The binder covered a largely helical surface of an antitermination protein (possibly a single domain of it), where nonpolar and aromatic side chains lay among lysines and aspartates. It was a 63-residue minibinder that met this target with two helices joined by a loop.

Target: MKRDIKQVLVAWANVRRSMRTGLEYPYKSPSMLNNNNGFDSRPLLSEDEAEIVDKAILCLSKIDTISYSILKSIYINQQSCRQLAKNIHKSKDFVCDKLKMAEIYVFAKIHDVISDVIL

Starting binder: MEEEELERLKKAMRQVKQRLKKFFKERYKKSGDDEDYLDNRRIAKSLIDDFKKKIKKIIKEAK

The predicted pose of the binder on its target:
């Protein structure tokens, strides 16, 4: 099953939000799967894969703190680039550019450890 | 085995190169040269260099 980098980051963000709340499941409803066959609680990422993505994102924070903050705001807090740009007093283009670089960075860091990820 | 790993790595590098080329082309049209552009160029070079090092290592170890 092929996953693009945006799907991987969405799945990672879901894991991060669930761990913060202490819920029994990472997901409450897997609506994106359109699946009603019973067990739909499985995440798109394994726990090991989510940790690998988390480590790649932490590496990003060491080289570009702004890109790290933007990535978290977009994926964990589910803000749009336009909304975030307004909040931090930057252009939409600045935010979108940093997000694109962050996505490329994370892909480059995980591509040989997590299978079937495309950019 | 090492040929499959090498091909996957080359494919990933091509994808990253293509996306970076598109990114910098678009940024020139919108923002011009600035400190953020140079910083993003530095990060892009580091990523490509890392791919090249991994490819070189696999080729050397395949002997």
């Amino acid at each position: 099953m092929k996953r693009d980098i945006k799907q991987v980051l969405v799945a990672w963000a879901n894991v991060r939000r669930s761990m913060r709340t202490g819920l029994e499941y990472p997901y409450k409803s897997p609506s994106m799967l359109n699946n009603n066959n019973g067990f739909d609680s499985r995440p798109l990422l394994s726990e090991d894969e989510a940790e690998i993505v988390d480590k790649a994102i932490l590496c990003l924070s060491k080289i570009d703190t702004i890109s790290y903050s933007i990535l978290k705001s977009i994926y964990i807090n589910q803000q749009s680039c336009r909304q975030l740009a307004k909040n931090i007093h930057k252009s939409k283009d600045f935010v979108c550019d940093k997000l694109k670089m962050a996505e490329i960075y994370v892909f480059a860091k995980i591509h040989d450890v997590i299978s079937d990820v495309i950019l | 085995m090492e040929e499959e790993e090498l091909e996957r790595l080359k494919k990933a590098m091509r994808q990253v190169k293509q996306r970076l080329k598109k990114f910098f082309k678009e940024r020139y049209k919108k923002s011009g040269d600035d400190e953020d552009y140079l910083d993003n160029r530095r990060i892009a070079k580091s990523l490509i260099d890392d791919f090249k090092k991994k490819i070189k290592k696999i080729i050397k170890e395949a002997k």

All structures and outcomes here were computed rather than measured, with each effect resting on how a model judged the predicted interface. Every variant was made from the best design so far, the parent, and compared with it. Substitutions always refer to the binder.

The first variant was Q15L/V16L/F51S. In helix 1, Q15 had hydrogen-bonded to the backbone of target L119 and V16 had rested on target I104 and F107, while F51 in helix 2 had covered target A108 and H111. The result was a large predicted loss, with no reliable placement of the binder. Removing a hydrogen bond, crowding position 16 or giving up the aromatic ring could each have contributed.

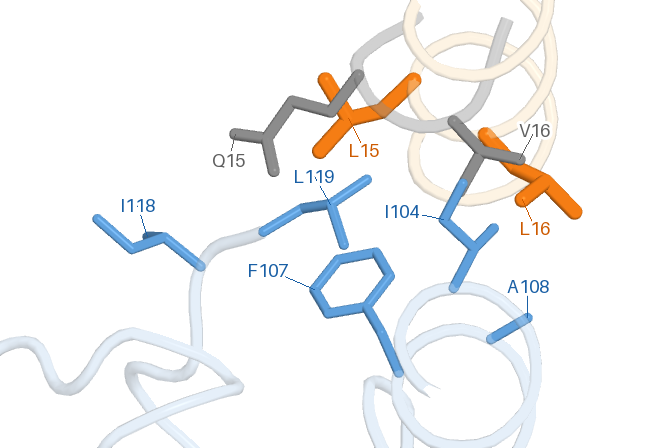
V16L and Q15L near target I104, F107 and L119, with old side chains gray, new ones orange and target residues blue. The close-ups each come from a single predicted structure, whose polar contacts are dashed; a bond that most other predictions lack is treated as absent in the text.

D50I replaced a helix 2 aspartate that had formed a salt bridge with target K109. The prediction was essentially unchanged, and the parent stayed. I50 only grazed target A108, and the binder shifted so that its R19 paired with target D97 and its E5 hydrogen-bonded to target H111. These contacts may have offset the missing salt bridge.

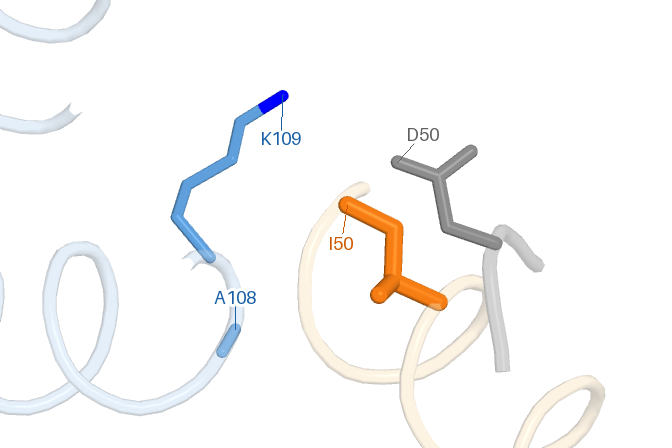
D50I beside target A108 and K109.

A12Y/F23M/N40Y altered both helices. A12 had sat against target F107 and H111, F23 had lain across target D97, K100 and M101, and N40 had hydrogen-bonded to target K98. A large predicted loss followed, and the model could not settle on a complex. Tyrosine may have been too bulky for either small residue's site, although no substitution was tested separately.

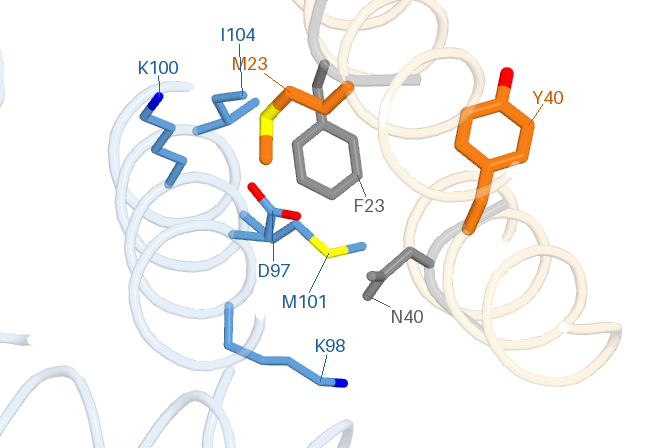
F23M and N40Y around target D97, K98, K100 and M101.

In R27E/K30Y/L47R, R27 of helix 1 and K30 of the loop had formed salt bridges with target D97 and D93, respectively, and L47 of helix 2 had nestled against target I104, Y105 and A108. This variant suffered a large predicted loss and had no dependable binding mode. An acid facing an aspartate and a charge on a nonpolar patch were both plausible causes.

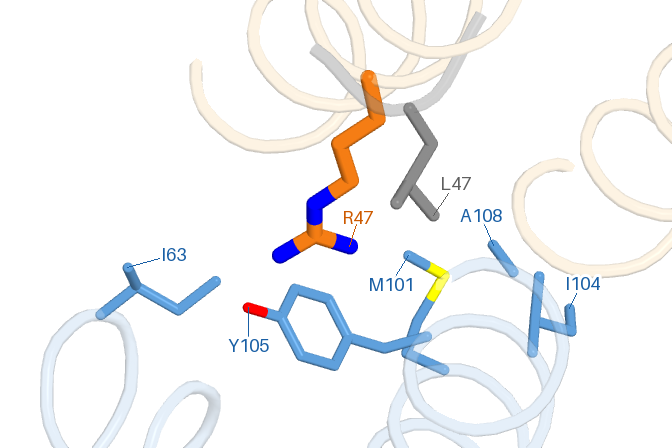
L47R near target I104, Y105 and A108, with the variant laid onto the parent's pose.

L9T changed a leucine early in helix 1 that had leaned on target H111. It gave a predicted gain and became the parent. T9 still touched the histidine, while binder K54 gained a hydrogen bond to it and binder V16 reached target L119. The smaller, more polar side chain may have let the helices settle better around H111.

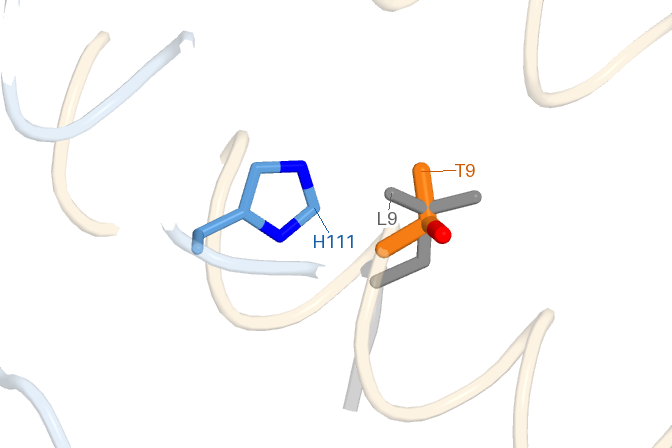
L9T next to target H111.

L47I exchanged the leucine lying on target I104 and Y105 for its isomer. The predicted loss was large, and the binder's position became uncertain. Since size and hydrophobicity were preserved, shape probably mattered in this setting, though no contacts were available to show how.

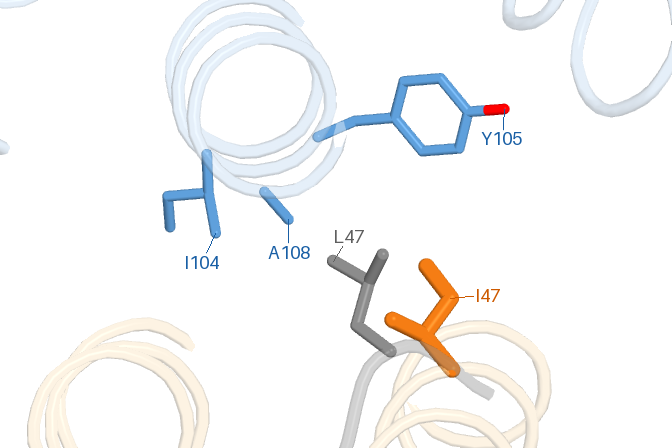
L47I near target I104, Y105 and A108, with the variant laid onto the parent's pose.

L47N put an amide in place of the same leucine against target I104 and Y105. A large predicted loss resulted, again without a trustworthy complex. Burying asparagine against that mostly nonpolar surface would probably have left its hydrogen-bonding groups unsatisfied.

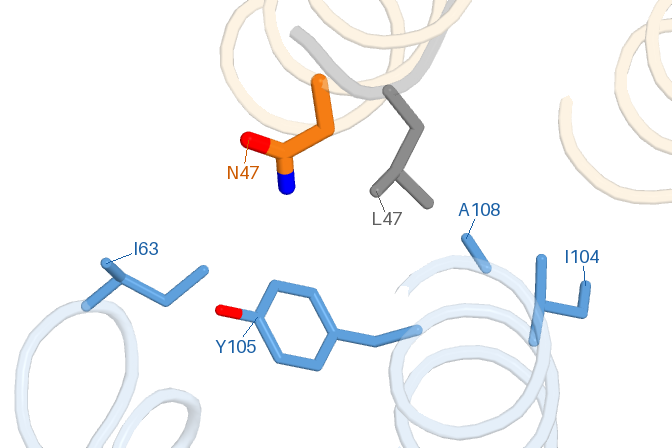
L47N near target I104, Y105 and A108, with the variant laid onto the parent's pose.

R42K shortened a basic residue in helix 2 that had only brushed target I63. It made no appreciable difference to the prediction and was not kept. K42 had no persistent contact with the target, suggesting that this parent depended little on the position.

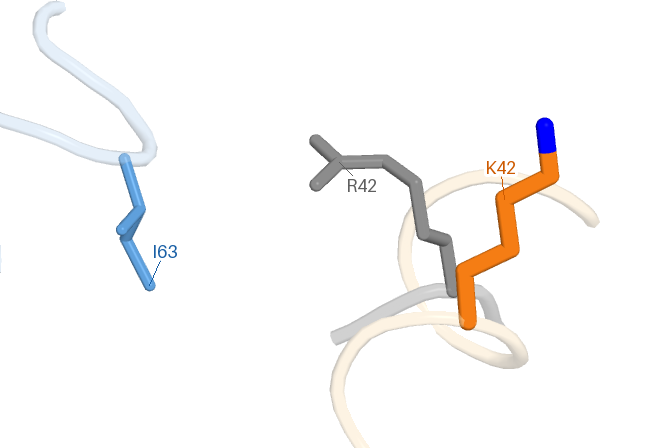
R42K beside target I63.

V16L/K30N/I43T came next. V16 had touched target I104, F107 and L119, K30 had been marginally in reach of target D93, and I43 in helix 2 had rested on target M101. The combination brought a large predicted loss and could not be placed reliably. Both variants containing V16L had now lost, hinting at limited room there, but the more polar threonine against M101 was also a possible cause.

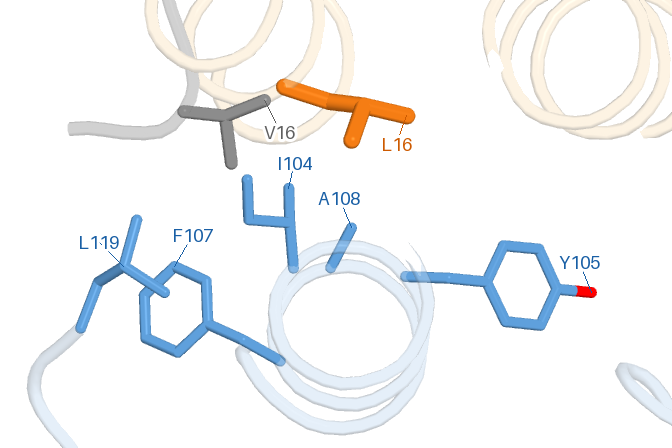
V16L among target I104, F107 and L119.

R27K/F51L/K54Y changed R27, which had paired with target D97, F51, which had covered target A108 and H111, and K54 of helix 2, which had bonded to target H111 and D112. The model returned a large predicted loss. K27 kept the salt bridge, L51 lay on target Y105, A108 and K109, and Y54 hydrogen-bonded to target D112 and the K109 backbone. However, binder positions 9, 51 and 54 all let go of target H111, and the salt bridge to D112 disappeared. The new contacts apparently did not compensate.

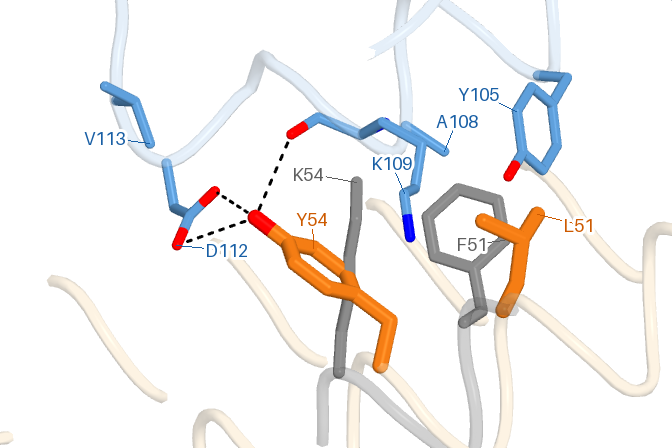
K54Y and F51L near target Y105, A108, K109 and D112, with the parent laid onto the new pose.

K30D reversed the charge of the loop lysine, which in this parent scarcely reached target D93. The predicted effect was negligible, so the parent stood. D30 made no lasting target contact and was probably too distant for repulsion to matter.

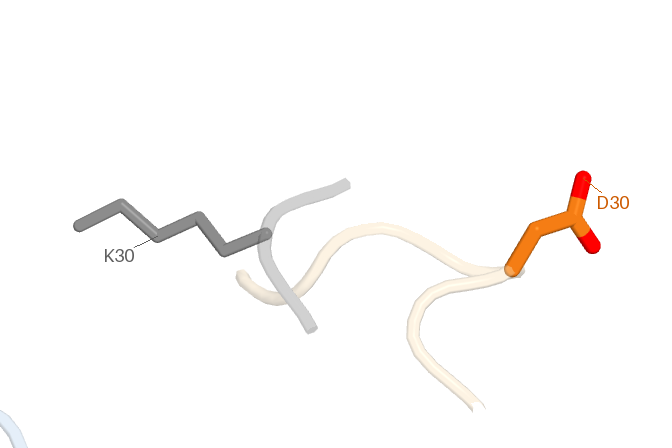
K30D, with the parent laid onto the new pose and no target residue close enough to be drawn.

K30Y gave an aromatic ring to that same position at the fringe of target D93. Neither gain nor loss was predicted, and it was set aside. Y30 found no stable partner. This tolerance suggested that the earlier loss with R27E/K30Y/L47R came from its other substitutions, although the parent had changed since then.

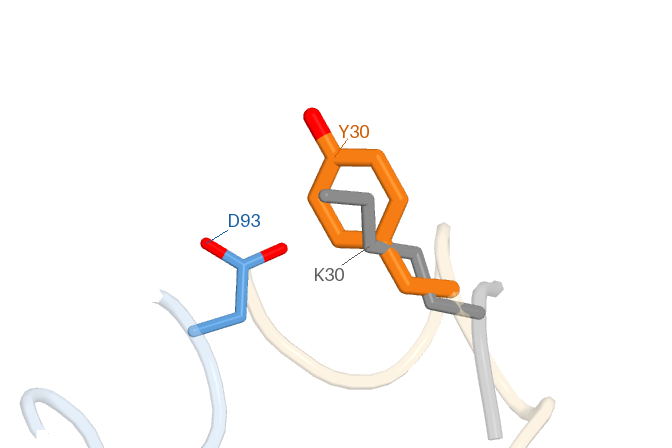
K30Y near target D93.

In T9P/L20V/R42K, T9 had touched target H111, L20 in helix 1 had pressed against target M101 and I104, and R42 had skimmed target I63. The outcome was a large predicted loss. P9 still met H111, but V20 only grazed I104, K42 was out of contact, and binder Q15 and K54 lost their hydrogen bonds to the target. Because R42K alone had been neutral, the likelier causes were thinner packing at position 20 or proline disturbing the helix.

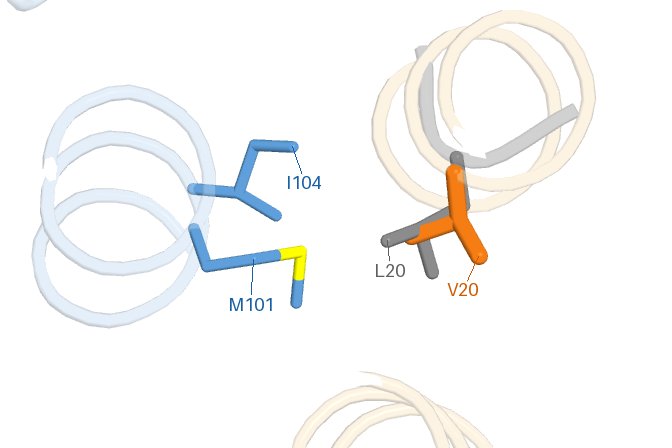
L20V facing target M101 and I104.

F23I replaced the helix 1 ring that had spanned target D97, K100 and M101. A predicted gain made this variant the parent. I23 retained contact with K100 alone, and binder V16 drew away from target L119, so the contacts did not explain the improvement. A smaller aliphatic group may simply have fitted this charged edge more easily.

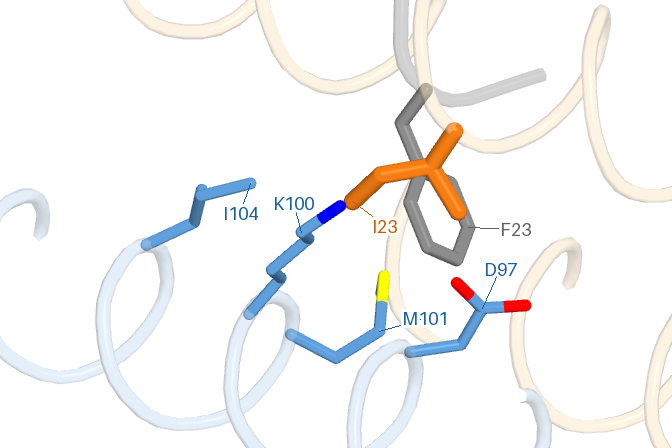
F23I near target D97, K100 and M101.

I43V/D50I/K52R fell entirely within helix 2. I43 had lain against target D64 and M101, D50 had been in faint contact with target K109, and K52 had no regular partner. The variant showed a large predicted loss, with no credible docked arrangement. D50I had been neutral in the starting design and position 52 lay off the interface, so reduced coverage of M101 was the leading, unproven explanation.

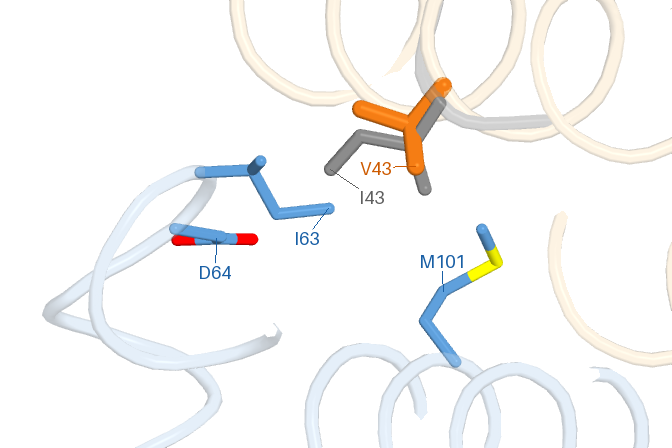
I43V near target I63, D64 and M101, with the variant laid onto the parent's pose.

V16A/L47V/D50I changed V16, which had rested on target I104 and F107, L47, which now touched target Y105, and D50, at the margin of target K109. Together they produced a predicted gain and were carried forward. A16 made only light contact, V47 met target I104 and Y105, and I50 lay across target Y105, A108 and K109. Binder F51 also reached target F107, and binder K54 traded its hydrogen bond to target H111 for bonds to the target backbone at A108 and K109. Smaller residues at 16 and 47 may have let helix 2 seat more closely. That could explain why valine was accepted where isoleucine had not been, but the gain could not be assigned to any one substitution.

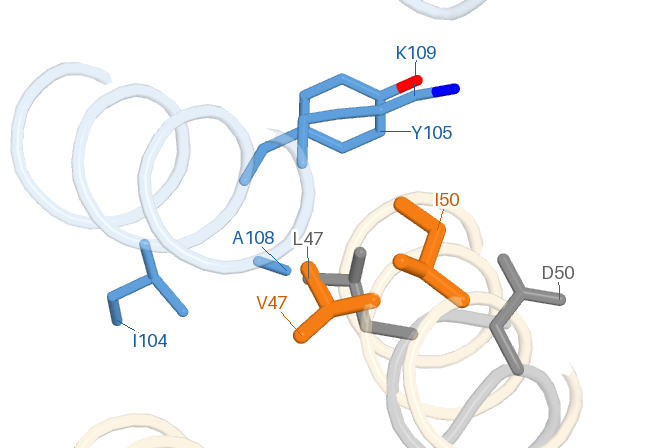
L47V and D50I against target I104, Y105, A108 and K109.

In Q15V/R19Q/D36G, Q15 had lightly touched target F107 and L119, R19 in helix 1 had lain along target I104 and hydrogen-bonded to the L119 backbone, and D36 in helix 2 had contacted target F94. The prediction stayed level, and the parent was retained. V15 and Q19 both touched target L119, Q19 hydrogen-bonded to target K100, and G36 kept little contact. Binder E35 also formed a salt bridge with target K90, so new and lost interactions seemed to balance.

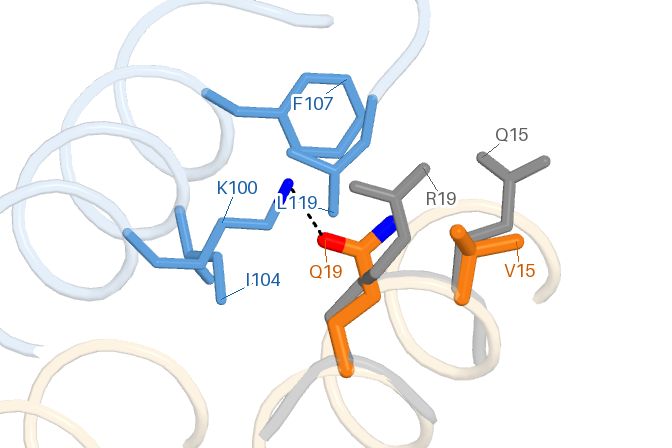
R19Q and Q15V near target K100, I104, F107 and L119.

The best design overall was therefore L9T/V16A/F23I/L47V/D50I. It showed a large predicted gain over the start and had a confidently modelled interface.

Final binder: MEEEELERTKKAMRQAKQRLKKIFKERYKKSGDDEDYLDNRRIAKSVIDIFKKKIKKIIKEAK

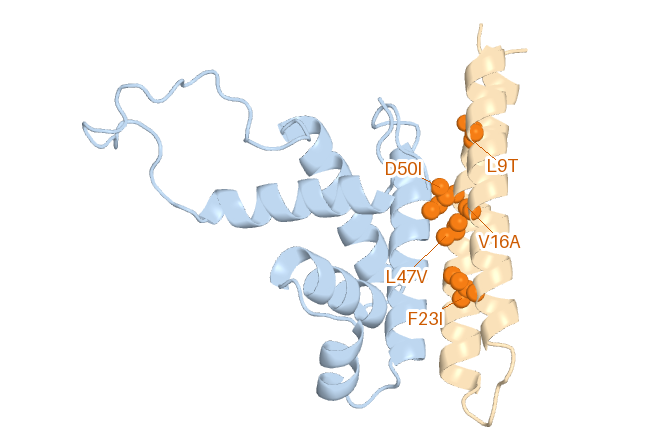
The final complex, with the target pale blue, the binder pale orange and side chains that differ from the start as orange spheres.

The predictions favored close-fitting nonpolar cover over target M101, I104, Y105, F107 and A108. On the binder, this meant leucine at 20, isoleucine at 43 and phenylalanine at 51, with alanine at 16, valine at 47 and isoleucine at 50 adopted as a set. Threonine at 9 and isoleucine at 23 were each preferred to a larger residue. Around that core, the favored design kept a positive charge at binder 27 for target D93 and D97, a lysine at binder 54 for target D112 and the nearby backbone, and an asparagine at binder 40 for target K98. Binder positions 30 and 42 tolerated the changes tried alone, as 15, 19 and 36 did together.

The predictions argued most directly against asparagine or isoleucine at binder 47, at least while 16 and 50 kept their starting residues. With less certainty, because the substitutions came in groups, they also disfavored added bulk at 12, 16 or 40, smaller residues at 20, 43 or 51, proline at 9, an acid at 27, arginine at 47, and changes that pulled the binder away from target H111.